The target is a bacterial YlxR family protein: MPTRTCVGCRRARPAGELVRLAASGGVLAVDRHGRLGGRGVYLCPDPSCVRAALRRRGLFSAALRRRVAVPDADTLVAAVVGGAEAAPRETTMPCGRAAGEK

The starting binder is a nanobody, numbered sequentially along its chain: QVQLVESGGGVVQAGGSLRLSCAASGSRFRNGVMAWYRQAPGNVRRLVAAISRSNDNTNYEDSVRGRFTISRDNAENTVSLQMNSLKPEDTAIYYCNVPDVLNPNPDQYHSWGQGTQVTVSS

Backbone model:
């Protein structure tokens, strides 16, 4: 599996552990299925990595070599983190207390 | 659902100006990128300009950079496109939309509005 570097924290990780983003129609979009052509950028599915990347003005456009409009932080965090395998499961089981109900 | 209403189109002579407006409703407007697209006869719909919620992240098609200015009013839930120095090649139906960061195909966005026609005569 190829490695890619998270543009937020700058650590190299297997590409399968990262979320690919690319330009679509002049805007930044998550590309979970690899359907978007062209250059991609990669982020850990971690809010701190997403926010770190957003603090660097112009990072996504430079990395993609195409100008893109970038969603606000809360929207991009939700999109990048929402599919993460490390998603919050209900609390640990079975331990003698109620698990999260959701 | 997002509901989108474009207005402000018309006929203008080359070198003139127009201001387009789009009223948007729905929760995605508060958190999303708003964008203007245009479609000339016989062509696909293409991005003209996009702006983030904070107004500080914009993107313009190269052919309109310096002539068009996108802006948004978050209190009124509107996005506007000021078009100056208009050229006949700007003739098109103009549409607004809210690009979906999770669904990158514009054809799979929520329904488009009717658009507003801009015609620039020589």
């Amino acid at each position: 599996m190829p490695t890619r570097t998270c543009v937020g924290c700058r650590r190299a990780r297997p590409a399968g552990e990262l979320v690919r983003l690319a330009a679509s129609g002049g805007v930044l979009a998550v590309d979970r299925h690899g359907r978007l052509g062209g250059r991609g950028v990669y982020l850990c599915p971690d809010p701190s990595c997403v926010r770190a990347a957003l603090r660097r003005r112009g990072l996504f456009s430079a990395a993609l070599r195409r100008r893109v409009a970038v969603p606000d932080a809360d929207t991009l965090v939700a999109a990048v983190v929402g599919g993460a395998e490390a998603a919050p499961r209900e609390t640990t089981m079975p331990c003698g207390r109620a698990a999260g109900e959701k | 659902q997002v509901q989108l209403v474009e207005s402000g189109g018309g006929v203008v002579q080359a070198g003139g100006s127009l201001r387009l407006s789009c009223a948007a409703s729905g929760s995605r407007f508060r958190n999303g990128v708003m964008a203007w697209y245009r479609q000339a006869p016989g062509n696909v719909r293409r991005l003209v300009a996009a702006i983030s919620r904070s107004n500080d992240n914009t993107n313009y098609e190269d052919s309109v950079r310096g002539r068009f200015t996108i802006s948004r009013d978050n209190a009124e839930n509107t996005v506007s496109l000021q078009m100056n120095s208009l050229k006949p090649e700007d003739t098109a139906i103009y549409y607004c939309n809210v690009p979906d960061v999770l669904n990158p195909n514009p054809d799979q966005y929520h329904s488009w509005g009717q658009g507003t026609q801009v015609t620039v005569s020589s």

Every structure and effect described here is computed, not measured.

The first step is p.Ser52Asp/p.Leu102Gln. The binder's Ser52, in CDR2, grazes target Val70 and Asp72, and its Leu102, in CDR3, rests on target Ala79. Would you call this a gain or a loss for predicted binding? Seemingly neither, so the starting design remains the reference for comparison. Asp52 brushes target Ala69 and Val70, while Gln102 still meets Ala79, suggesting that this contact tolerates a polar side chain.

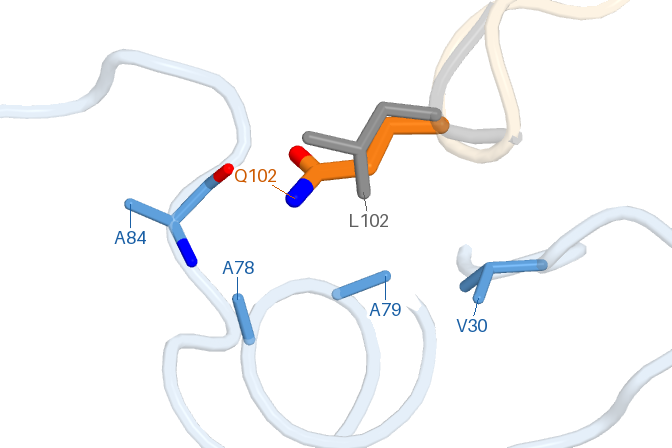
The p.Leu102Gln site near target Val30 and Ala79, with the old side chain gray, the new one orange and target residues blue. Here and below, any dashes link polar atoms that lie close in one sampled model; the text counts only contacts that most of the models share.

In CDR1, Val33 lies against target Val27 and Pro71. Is p.Val33Pro predicted to raise affinity? No, it lowers it. The variant has no reliable placement on the target. Proline removes a backbone NH and restricts the chain, which may distort the support for this hydrophobic contact.

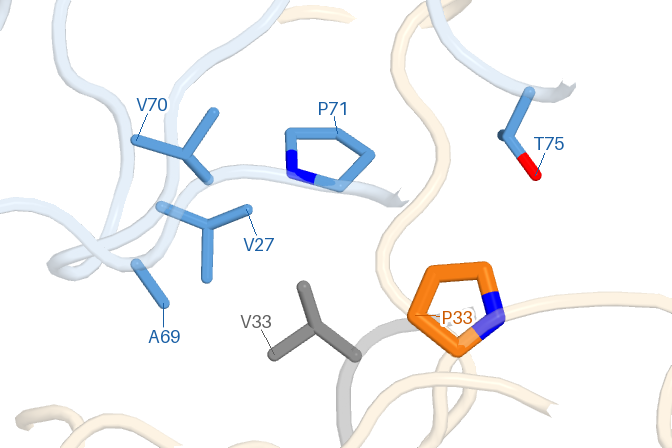
The p.Val33Pro site with target Val27 and Pro71.

Also in CDR1, Asn31 makes a hydrogen bond involving backbone with target Thr75. Is the p.Asn31Val variant expected to hold on as well as the reference? No, less well. Its position becomes uncertain, perhaps because branched, nonpolar valine favors a different loop shape from asparagine.

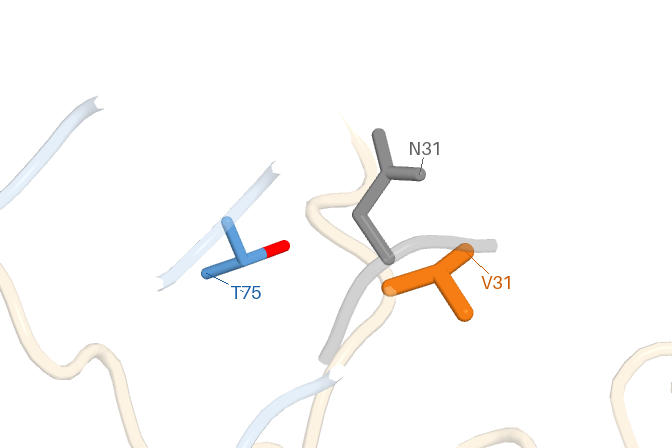
The p.Asn31Val variant laid onto the earlier pose, beside target Thr75.

Next comes p.Thr58Val/p.Val101Ile. Thr58 in CDR2 has no lasting target contact, while Val101 in CDR3 touches target Ala29, Pro71 and Ala79 and pairs backbones with Val30. Is the interaction likely to be reinforced? Yes, the prediction improves, and this variant becomes the reference. Val58 makes no steady contact either. Ile101 keeps the backbone bond and the Pro71 and Ala79 contacts, and binder Ser52 gains a hydrogen bond to target Asp72. Isoleucine's extra carbon may fill the hydrophobic patch better, although neither mutation is tested alone.

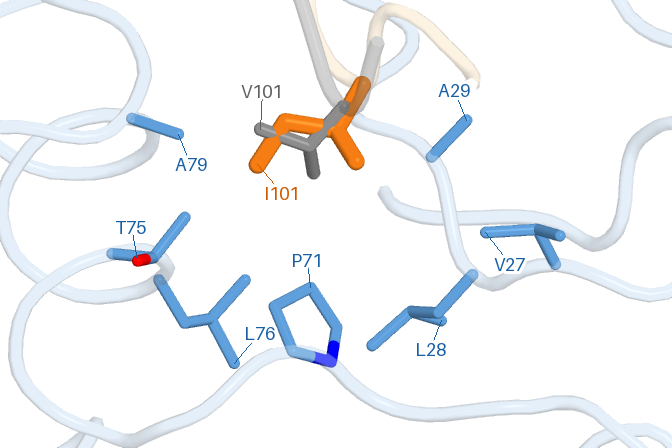
The p.Val101Ile site among target Ala29, Pro71 and Ala79.

The binder's Asn57, in CDR2, lightly touches target Arg57 and Val70, and its Asp100, in CDR3, sits near the similarly charged target Glu85. Is p.Asn57Phe/p.Asp100Glu a gain or a loss for modelled binding? Seemingly a loss, with no dependable arrangement of the complex. The ring may be too bulky, and glutamate keeps the potentially repulsive charge, but their effects cannot be separated.

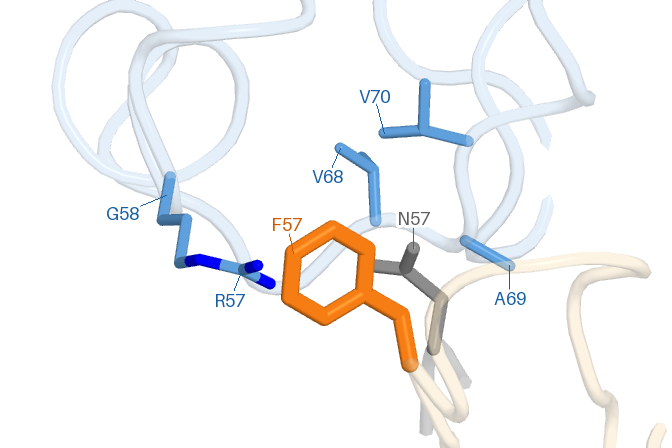
The p.Asn57Phe site with target Arg57 and Val70.

Arg28 in CDR1 forms a salt bridge with target Glu85. Does p.Arg28Lys increase computed affinity? No, it is about unchanged, and the reference stays. The binder shifts and Lys28 finds no stable partner, so the bridge appears dispensable.

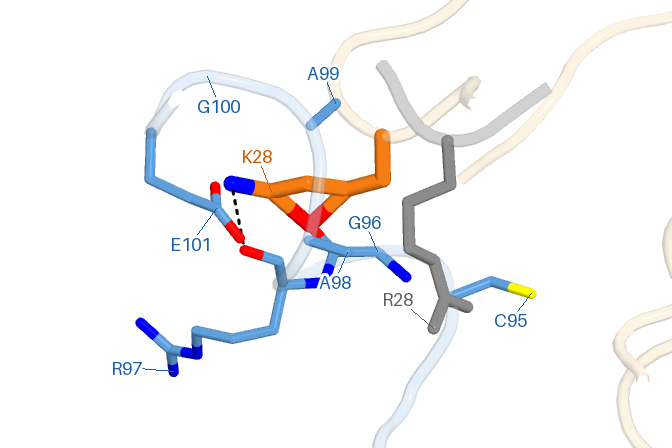
The p.Arg28Lys site, with the old binder laid onto the new pose, near target residues Cys95 to Glu101.

In CDR2, Asp56 and Asn57 both skim target Arg57, and Asn57 also skims Val70. Is the p.Asp56Glu/p.Asn57Met variant predicted to keep its grip? No, it holds on less well, and its placement is unresolved. Both side chains grow longer. This second setback with a larger residue 57 hints at limited room, though each comes with another mutation.

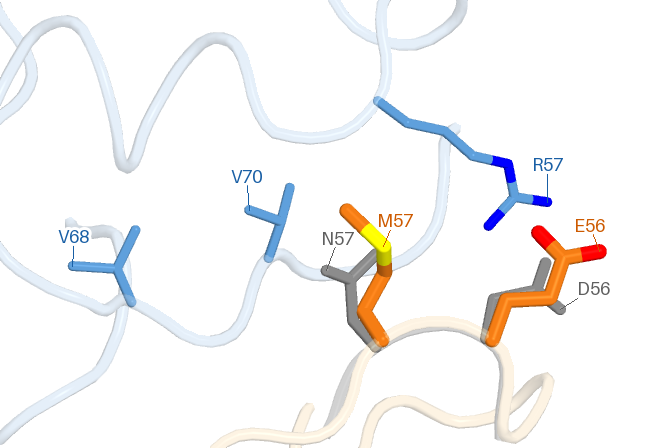
The p.Asp56Glu/p.Asn57Met sites with target Arg57, Val68 and Val70.

Ala50 in CDR2 only just reaches target Ala69. Is p.Ala50Val likely to strengthen the interaction? No, it is likely undermined. Val50 meets target Val27 and Ala69, but the binder moves, and its Ser52 and Ser54 lose hydrogen bonds to target Asp72. The added bulk probably pushes CDR2 out of position, trading polar bonds for nonpolar contact.

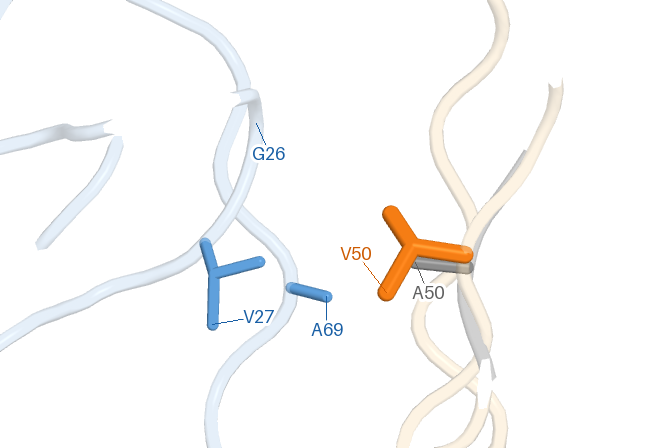
The p.Ala50Val site facing target Gly26, Val27 and Ala69.

Pro104 in CDR3 leans on target Leu36 and has a backbone hydrogen bond with Ser24. Would you expect p.Pro104Tyr to help or hurt binding? The prediction is a wash, and the mutation is not kept. Tyr104 instead lies against target Arg32 and bonds to the Gly83 backbone, so the new contacts may simply offset the old.

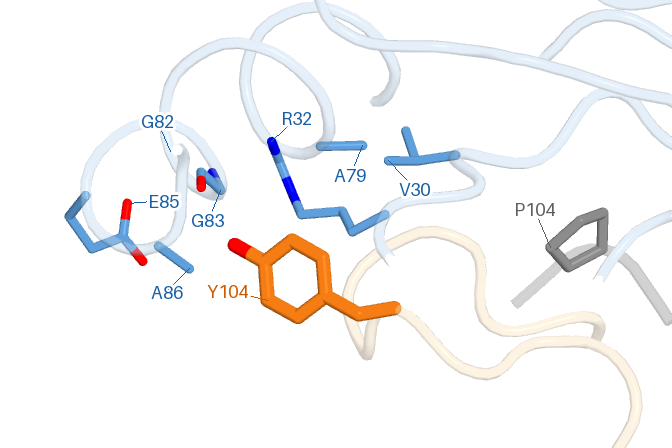
The p.Pro104Tyr site, with the old binder laid onto the new pose, near target Arg32 and Gly83.

The binder's Asn57 still has only glancing contact with target Arg57 and Val70. Is p.Asn57Ser a gain-of-affinity mutation in the model? Yes, predicted affinity improves, and the reference now carries Ser57. Serine sits against target Val70 and hydrogen-bonds to its backbone. Nearby, binder Arg53 gains salt bridges to target Asp72 and Asp74, although Ser52 loses its bond to Asp72. A short polar side chain seems to let the loop settle closer, consistent with the phenylalanine and methionine variants.

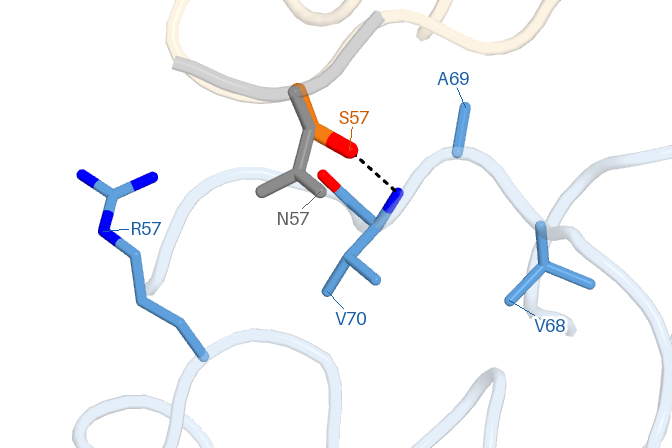
The p.Asn57Ser site beside target Val68, Ala69 and Val70.

Asn59 in CDR2 hydrogen-bonds to the backbone of target Gly26 and Arg67 and contacts Arg67, Val68 and Ala69. Should the p.Asn59Ile variant be expected to hold on equally well? No, its predicted hold is weaker. Ile59 touches target Gly26, Val68 and Ala69, but its hydrocarbon side chain cannot make either bond, probably leaving backbone groups unsatisfied. The bridge from binder Arg53 to target Asp74 also goes.

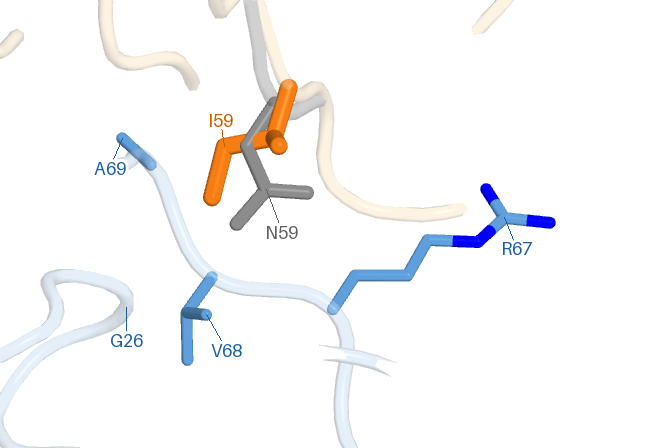
The p.Asn59Ile site, with the old binder laid onto the new pose, among target Gly26, Arg67, Val68 and Ala69.

Ser54 in CDR2 engages target Asp72 through both backbone and side-chain hydrogen bonds. Is p.Ser54Asn likely to reinforce binding? No, it likely weakens it. Asn54 scarcely reaches Asp72, and the backbone bonds from binder Arg53 to Asp72 and binder Asn31 to target Thr75 disappear. Asparagine is polar too, but apparently lacks the right geometry.

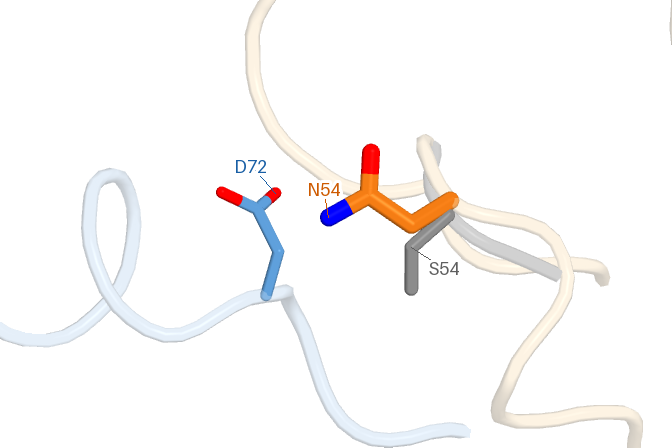
The p.Ser54Asn site, with the old binder laid onto the new pose, at target Asp72.

Now consider p.Arg53Lys/p.Ile101Thr. Arg53 in CDR2 bridges target Asp72 and Asp74 and has a backbone bond to Asp72. Ile101 in CDR3 contacts target Ala29, Pro71 and Ala79 and pairs with the Val30 backbone. Is this a gain or a loss for predicted binding? Seemingly a large loss. Lys53 hardly meets Asp72, and Thr101 retains only Pro71. Lysine lacks arginine's broad bonding group, and threonine brings a hydroxyl to a hydrophobic patch, so either or both could be responsible.

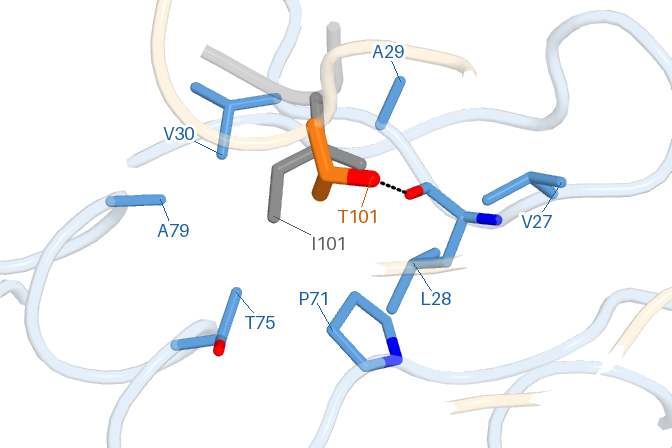
The p.Ile101Thr site with target Ala29, Val30, Pro71 and Ala79.

The step p.Arg53Phe/p.Asp107Tyr replaces the same bridging arginine along with Asp107 in CDR3, which has no consistent target partner. Does computed affinity rise? No, it falls sharply, and no convincing complex emerges. Phenylalanine cannot pair with the target's aspartates, a plausible cause, though Tyr107 may contribute.

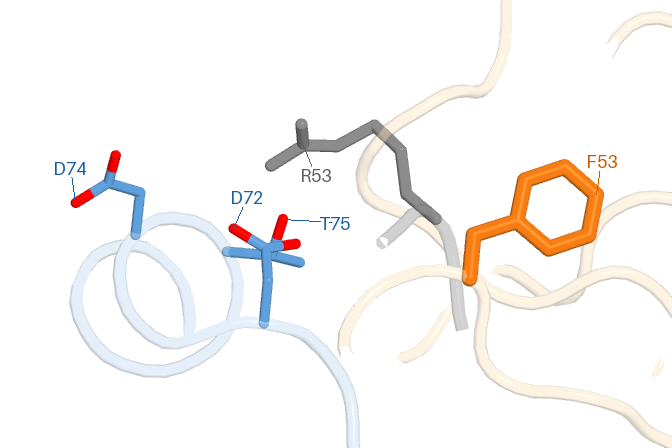
The p.Arg53Phe site near target Asp72, Asp74 and Thr75.

With p.Ser54Arg, a positive side chain replaces the serine bonded to target Asp72. Is the variant predicted to hold on as well as before? No, less well. Arg54 makes no lasting contact, and binder Arg53 loses its backbone bond to Asp72. As with asparagine, serine's compact fit seems to be missed, and a complementary charge does not compensate.

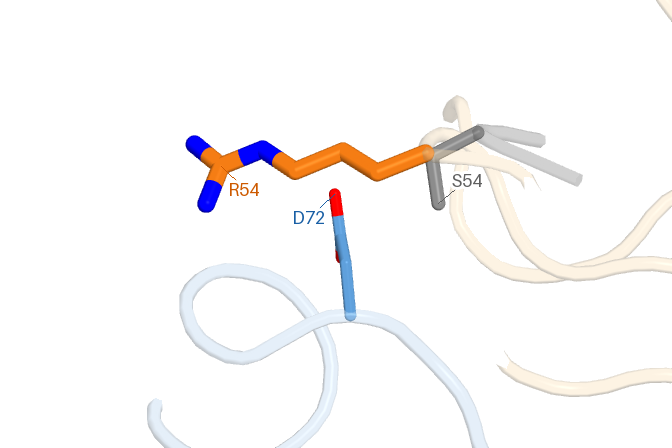
The p.Ser54Arg site beside target Asp72.

In CDR2, Asp56 lies near the negative charge of target Asp72, and Asn59 bonds to the target backbone at Gly26 and Arg67. Is p.Asp56Trp/p.Asn59Ser likely to reinforce the interaction? No, it is likely left much as it is, and the reference stands. The binder shifts, Trp56 has no steady contact, and binder Arg53 loses its Asp72 backbone bond and Asp74 bridge. Ser59, unlike isoleucine, keeps the Gly26 bond. That bond and relief from charge repulsion may balance the losses.

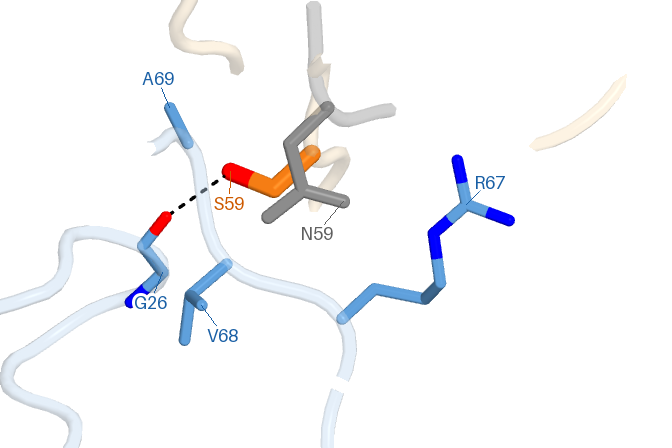
The p.Asn59Ser site with target Gly26, Arg67, Val68 and Ala69.

Pro99 in CDR3 touches target Val27. Would you judge p.Pro99Phe a gain or a loss for predicted binding? Seemingly a large gain, and it is kept. Phe99 covers both Val27 and Ala29, while binder Ile101 and Leu102 gain contact with target Val30, and Pro104 with Ser24. The ring probably fills space over the hydrophobic strand, and removing proline may help CDR3 settle along it.

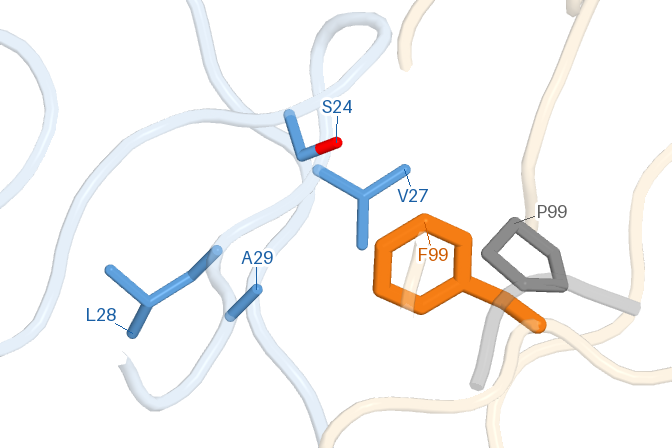
The p.Pro99Phe site over target Ser24, Val27, Leu28 and Ala29.

The best design carries p.Asn57Ser/p.Thr58Val/p.Pro99Phe/p.Val101Ile and is predicted to bind far better than the start, with a confidently modelled interface: QVQLVESGGGVVQAGGSLRLSCAASGSRFRNGVMAWYRQAPGNVRRLVAAISRSNDSVNYEDSVRGRFTISRDNAENTVSLQMNSLKPEDTAIYYCNVFDILNPNPDQYHSWGQGTQVTVSS

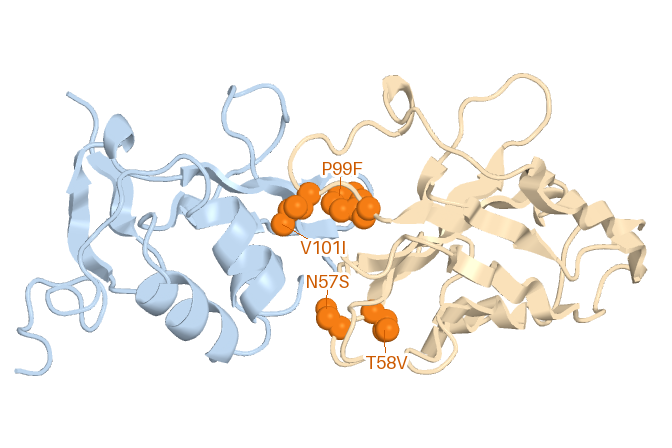
The final complex, with the target pale blue, the binder pale orange and the side chains that differ from the start as orange spheres.

On this target, the predictions favor hydrophobic coverage of Val27, Ala29, Val30, Pro71 and Ala79. The binder supplies it with an aromatic ring at 99, valine at 33 and a branched nonpolar residue at 101, whose backbone pairs with target Val30. Binder positions 102 and 104 extend this surface but appear more forgiving.

Beside that patch, the predictions favor closely fitted polar groups in CDR2: serine at 54 and probably arginine at 53 for target Asp72, a small hydroxyl side chain at 57 for the Val70 backbone, and a hydrogen-bonding side chain at 59 for the backbone around Gly26 and Arg67. They disfavor extra bulk at binder positions 50, 54 and probably 57, proline at 33, valine at 31 and isoleucine at 59. A polar residue at 101 is also suspect, although that evidence comes only from a paired mutation.